Designing a minibinder against a Rap1a immunity protein domain

The target is a Rap1a immunity protein domain-containing protein from Bradyrhizobium sp.

Target sequence: MTRLMRKMLLSVAPFMIPVSASAEATAMDALQRYRLGDPAMFAFLAGNLNGLTWANAELQSGGHPKLFCVPADVDFSVQRAVEATTKHLKDAAADEARPIGSVMLQSLKEVFPCN

Starting minibinder: SVREELEELLKEAKGLEELKRFEFGNVIEFIIFAIEAMSRNADLISPELLAEQRKILRAMIKAVKEGDQKALAEEYAKLVRIQEEFFEIVSKQ

In silico complex, binder last:
């Protein structure tokens, strides 16, 4: 199991924001709240990454390409995902208004490509 | 100074990763996140609120070292309430 998946076993789930078509923070708002230390945003991003980690495991077990490929020696964390998103927005500022979940996944694909 | 105290606290929090207590990994990452956010925003936070948050974070670090999940949950709840109040204040500016 990844370090992030083991971290989620400590019952931080009650603070996760439900996924909704109408309520998700934009990438810019999410990054601002993260930088200000918003614990709800940390929990949302951690839960999102835990879900993506399990999705990758399911894809791999089914013989399908993973969404992104974190090297085994990389400590995968919320902070790394935020760094990837920040890097992406430097080159694609229009994405600041897109949902954070979509932009973060796109950013992870760029930083952690599957070869 | 407050900066030196936060740097010392951050070093102690990062040292928790060496415990290899994987059941606390997400909480350890949260503690580090909280300290780094306090450091970035120290000039927006009153000295009293900074001191209270530092006290809570030290109690959380101690709880992780001791494996005291009840104390950890209680201190975490206190910190979240303080940080939510801080965001309400900042968002009005």
């Amino acid at each position: 199991m990844t370090r992030l998946m083991r971290k989620m076993l400590l019952s931080v789930a009650p603070f996760m924001i439900p996924v909704s078509a109408s309520a998700e923070a934009t990438a810019m708002d999410a990054l601002q709240r993260y930088r200000l230390g918003d614990p709800a945003m940390f929990a949302f991003l951690a839960g999102n990454l835990n879900g993506l980690t399990w999705a990758n495991a399911e894809l791999q077990s089914g013989g399908h390409p993973k969404l992104f490929c974190v090297p085994a020696d990389v400590d995968f964390s919320v902070q790394r995902a935020v760094e990837a998103t920040t890097k992406h927005l430097k080159d694609a500022a229009a994405d600041e208004a897109r949902p954070i979940g979509s932009v973060m996944l796109q950013s992870l694909k760029e930083v952690f490509p599957c070869n | 100074s407050v900066r030196e105290e936060l740097e010392e606290l951050l070093k102690e929090a990062k040292g928790l990763e060496e415990l290899k207590r994987f059941e606390f990994g997400n909480v350890i990452e949260f503690i580090i996140f909280a300290i780094e956010a306090m450091s970035r925003n120290a000039d927006l936070i009153s000295p009293e609120l900074l001191a209270e948050q530092r006290k809570i974070l030290r109690a959380m670090i101690k709880a992780v070292k001791e494996g005291d999940q009840k104390a950890l949950a209680e201190e975490y709840a206190k910190l979240v309430r303080i940080q939510e109040e801080f965001f309400e204040i900042v968002s009005k500016q």

All structures and binding effects described here are computed estimates, and none has been tested by experiment.

1. What does N26D, in the binder's second helix, do to the starting design? Result: a predicted gain. The asparagine only grazes target F42, whereas the aspartate rests against target R3, R6 and K7 and hydrogen-bonds to the backbone of the last two. A negative charge probably suits this basic stretch. Binder N41 and V80 let go of target L36 and P39, respectively. N26D is carried forward in the best design so far.

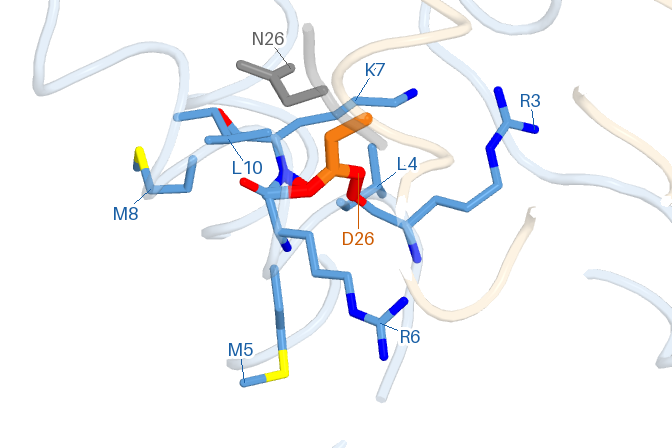
N26D with target R3, R6, K7 and their neighbors, showing the old side chain in gray, the new one in orange and the target in blue. Here and below, any dashes link polar atoms that lie close in one sampled model; only those that persist from model to model count as bonds in the text.

2. How does E29Q, one turn along the same helix, compare? Result: it is far inferior by the score. The glutamate lies against target R3, F42, S77 and V78 and hydrogen-bonds to the V78 backbone. Glutamine merely brushes F42, and the binder shifts. Since the two side chains are nearly the same size, the charged carboxylate is probably what matters. E29 stays.

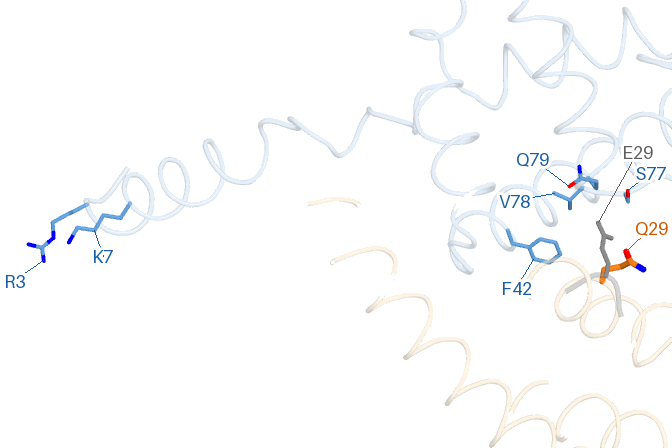
E29Q with target R3, F42, S77, V78 and Q79.

3. What follows from Y76F in the fourth helix? Result: a predicted loss. The tyrosine rests on target L10, but without its hydroxyl the ring keeps no steady target contact. The hydroxyl may help position the ring. Binder K20 gains a salt bridge to target D75, and binder Q83 a hydrogen bond to the target G37 backbone, yet these do not compensate. Y76 is retained.

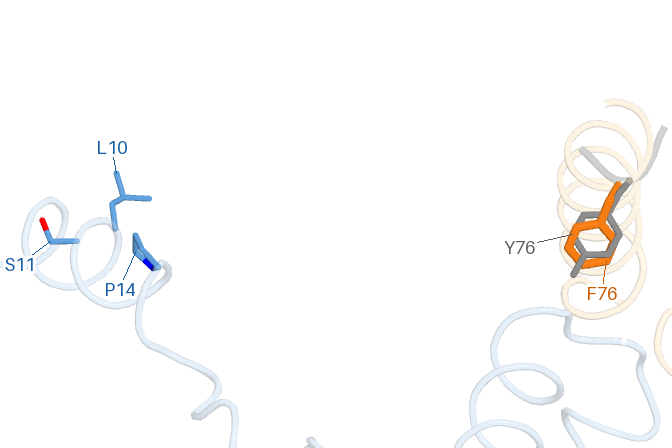
Y76F with target L10, S11 and P14.

4. Position 26 now takes a hydrophobic side chain, D26L. How does it fare? Result: this design is inferior by the score. Leucine settles against target F42 in a shifted pose, giving up the aspartate's contacts with target R3, R6 and K7. Neither asparagine nor leucine engages that stretch, which suggests that the charge is the useful feature. D26 remains.

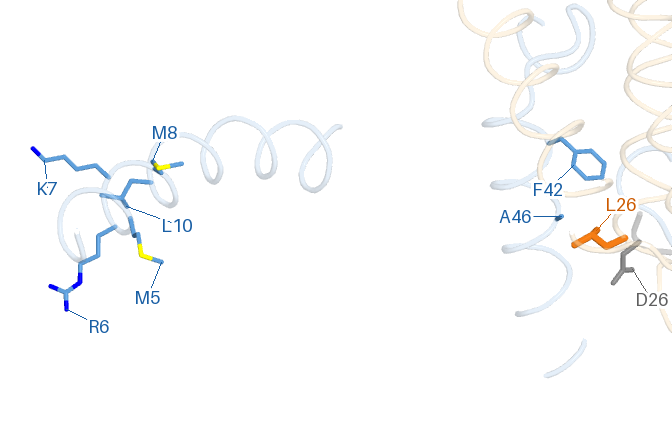
D26L with target R6, K7, F42 and A46.

5. What is the effect of F22Y, in the loop before the second helix? Result: the prediction is a loss. The backbone of F22 hydrogen-bonds to target R6, while tyrosine has no lasting contact, and binder E29 also leaves target S77. Because the lost bond involves the binder's backbone, the added hydroxyl presumably acts indirectly, perhaps by repositioning the loop. F22 is kept.

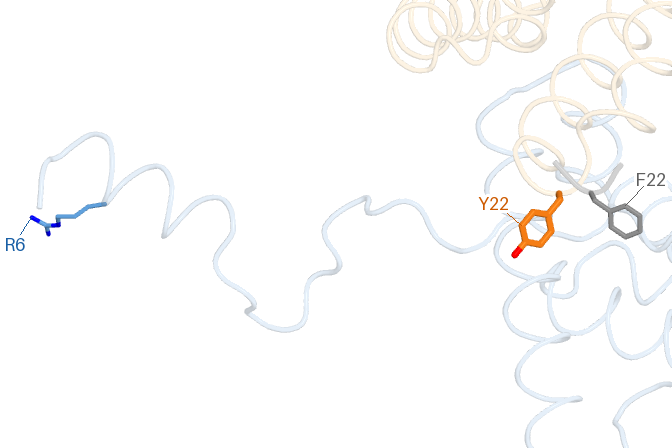
F22Y with target R6.

6. What happens with E84P in the fourth helix? Result: a large predicted loss. The glutamate leans on target P39, but proline makes no steady contact and the pose changes. Proline lacks the backbone NH needed for helical hydrogen bonding, so a distorted helix may cost more than the single missing contact. The design is set aside.

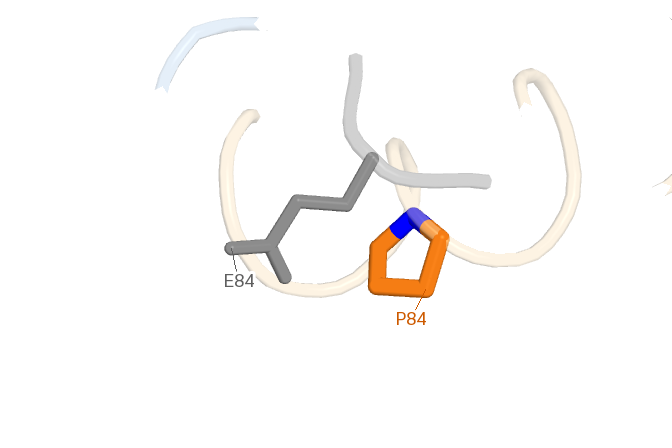
E84P, with the old binder laid onto the new pose and no target residue near enough to be drawn.

7. How does V90Y, near the end of that helix, perform? Result: by the score, it is far inferior. Valine and tyrosine both pack against target L36, but with tyrosine the binder moves. The small, nonpolar valine probably fits against this leucine in a way that a longer, polar-tipped side chain cannot. Keeping a contact does not guarantee keeping the fit, and V90 stays.

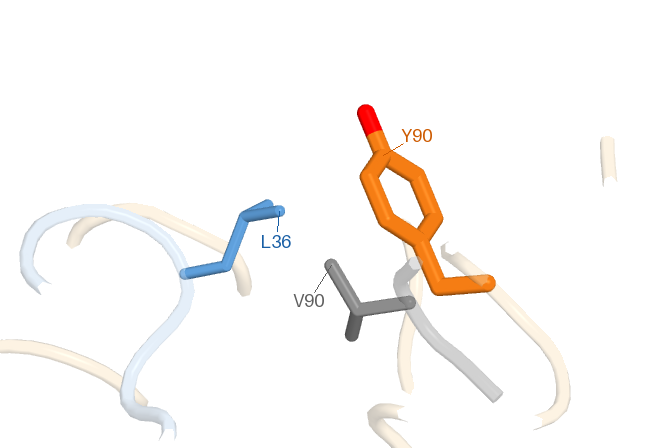
V90Y with target L36.

8. What comes of F33L, in the middle of the second helix? Result: the predicted loss is large. The phenylalanine touches target Y34, G37, D38 and F42, and with leucine the binder cannot be placed with confidence. Leucine is also hydrophobic, so the broad, flat ring appears to be what spans this patch. F33 is retained.

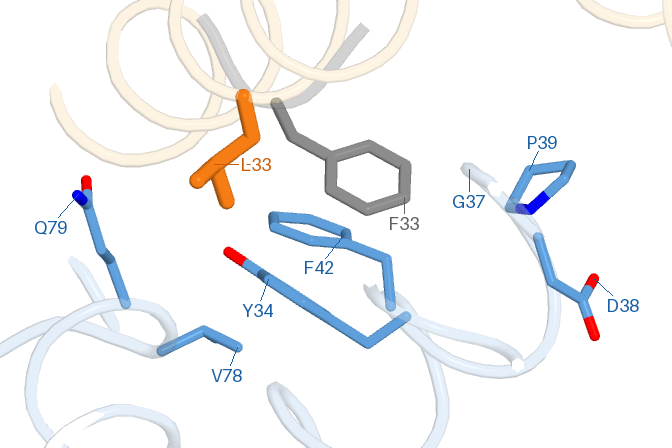
F33L with target Y34, G37, D38 and F42, the variant laid onto the earlier design's pose.

9. What does N41M do in the loop after the second helix? Result: it proves far inferior by the score. The asparagine only skims target R35 and L36, while methionine packs against L36. The pose shifts, however, and binder F87 loses target G37. The added hydrophobic contact may come at the expense of the wider fit, or asparagine may better support the loop's shape. N41 remains.

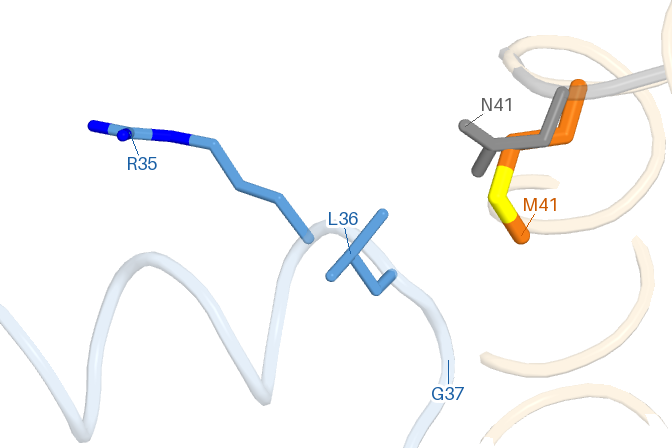
N41M with target R35, L36 and G37.

10. Position 90 next receives glutamine, V90Q. What is the outcome? Result: a large predicted loss. Glutamine hardly reaches target L36, where valine packs, and the binder shifts, drawing its F87 off target G37. A salt bridge between binder K20 and target D75 does not rescue the design. Both replacements at position 90 are longer and more polar than valine, suggesting a preference for a compact hydrophobic residue. V90 is kept.

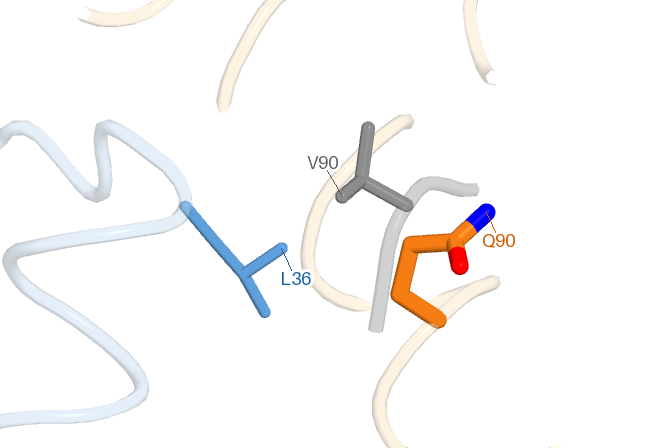
V90Q with target L36, the old binder laid onto the new pose.

11. How does F30I in the second helix compare? Result: it is inferior by the score. The phenylalanine covers both target P39 and F42, but isoleucine reaches only F42. The pose moves, and binder F87 parts from target G37. Aromatic rings pack well against both proline and phenylalanine, which may explain why the smaller side chain falls short. F30 stays.

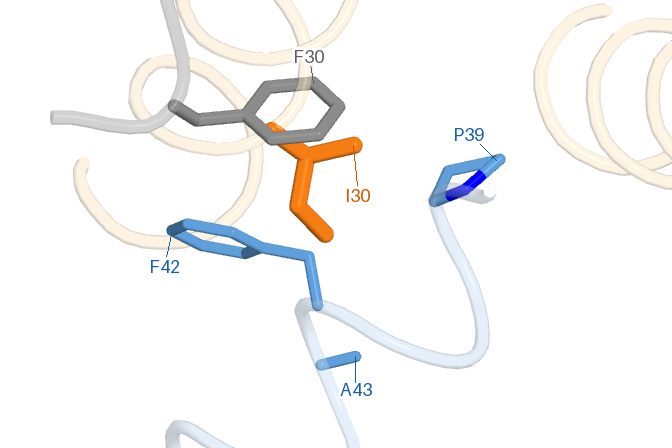
F30I with target P39, F42 and A43.

12. What about V27Y, early in the same helix? Result: a large loss is predicted. Neither valine nor tyrosine makes a steady target contact, so direct contacts do not explain this. The binder does shift, and its F87 loses target G37. One possibility is that the bulky ring disturbs packing within the binder. The replacement is dropped.

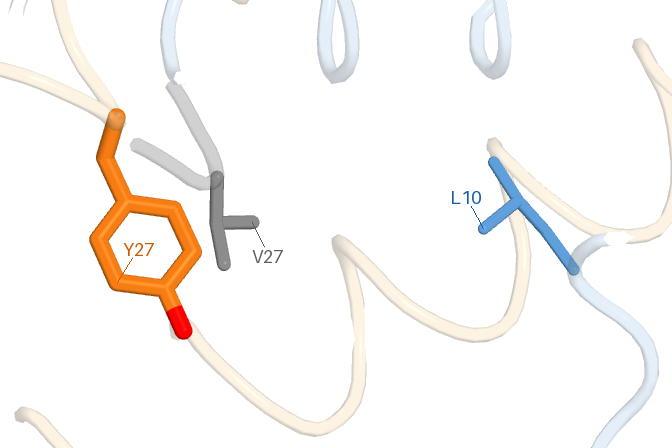
V27Y with target L10.

13. What does E23Q change in the loop before the second helix? Result: a predicted loss. The glutamate lightly touches target R6, and glutamine has no stable contact. Binder E29 and Q83 gain hydrogen bonds to the backbone of target Q79 and G37, respectively, so the contacts alone give no clear explanation. Removing a negative charge near the target's basic stretch may be the cost. E23 is retained.

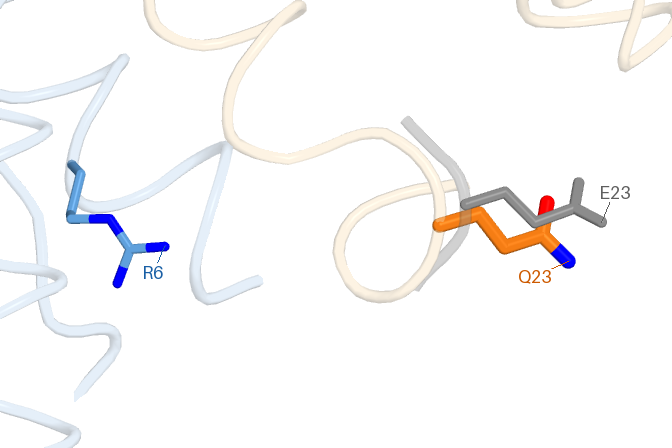
E23Q with target R6.

14. How does F87W in the fourth helix fare? Result: by the score, it is inferior. Phenylalanine lies against target R33, L36, G37 and D38. Tryptophan keeps all but G37, in an altered pose. Glycine lets a partner approach the backbone closely, and the larger ring may be unable to sit as snugly. F87 remains.

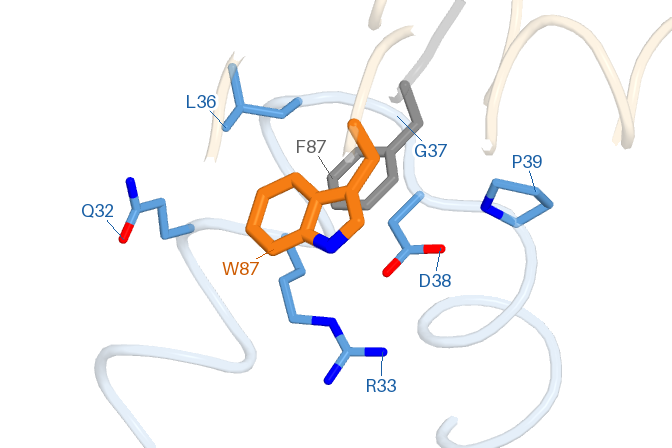
F87W with target R33, L36, G37 and D38.

15. Position 29 now takes leucine, E29L. What follows? Result: a large predicted loss. The model gives no reliable placement of the binder. Leucine cannot reproduce the glutamate's hydrogen bond to the target V78 backbone, whatever packing it might offer target F42. With both a neutral polar and a hydrophobic replacement faring so poorly, this position appears to need its carboxylate. E29 stays.

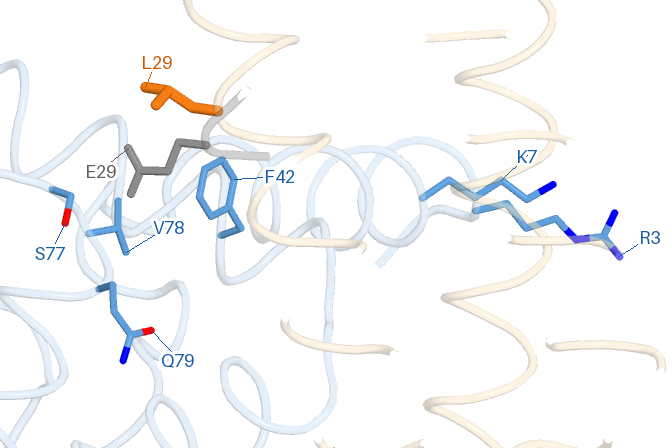
E29L with target R3, F42, S77 and V78.

16. What is the effect of A37V, late in the second helix? Result: this design is superior by the score. Alanine only brushes target R35, L36 and G37, while valine packs against G37, plausibly filling space left by glycine's lack of a side chain. The pose adjusts, and binder E29 gains a hydrogen bond to the target Q79 backbone. Binder R40 no longer packs on target R35, and binder F87 leaves target R33. A37V is carried forward.

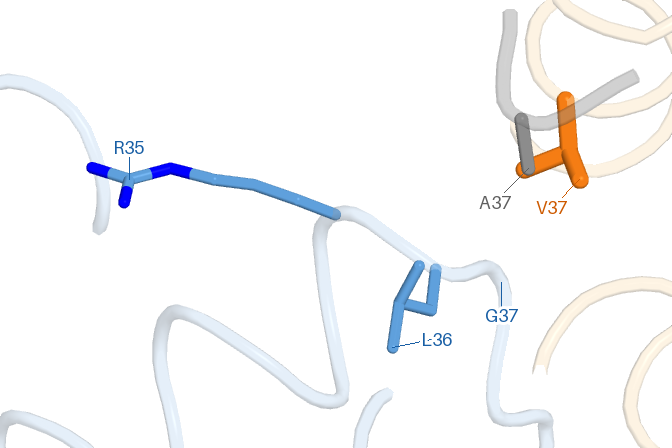
A37V with target R35, L36 and G37.

The best design overall is N26D/A37V. It is far superior to the start by the score, and its interface is predicted with confidence.

Final sequence: SVREELEELLKEAKGLEELKRFEFGDVIEFIIFAIEVMSRNADLISPELLAEQRKILRAMIKAVKEGDQKALAEEYAKLVRIQEEFFEIVSKQ

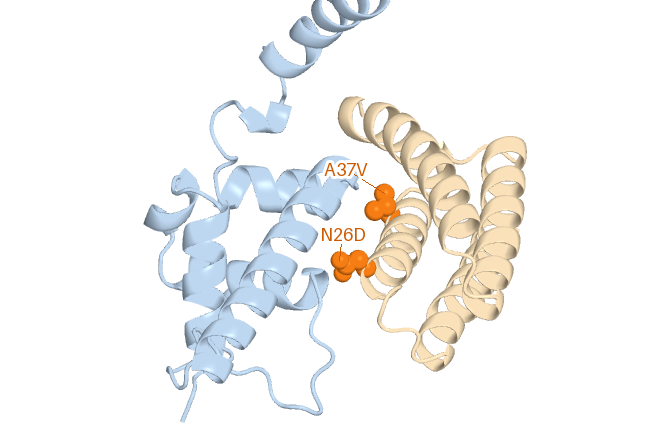
The whole final complex, with the target in pale blue, the binder in pale orange and the side chains of N26D/A37V as orange spheres.

What does this target want from a binder? The predictions favor close packing from the binder's second and fourth helices over the target surface from Y34 to F42. Binder positions 30 and 33 do best with phenylalanine, the first covering target P39 and F42 and the second spanning target Y34, G37, D38 and F42. Binder F87 adds a ring against target L36, G37 and D38. Compact valines suit binder position 37, against target G37, and position 90, against target L36. Binder Q83 and E84 flank target P39.

The main polar anchor in the models is binder E29, which hydrogen-bonds to the backbone of target V78 and Q79. Binder R40 bonds to the target R35 backbone, although no replacement tests its importance. Acidic residues are also favored at binder positions 23 and 26. Their contacts with the target's basic N-terminal stretch are not among those of the final interface, so that explanation is less secure.

The predictions argue against removing these negative charges, shrinking the rings at binder positions 30 and 33, enlarging the side chains at 27, 87 or 90, or placing proline at 84. They also favor leaving binder F22, N41 and Y76 as they are. An extra salt bridge, hydrogen bond or packing contact is not enough on its own, since each appears in designs with a predicted loss.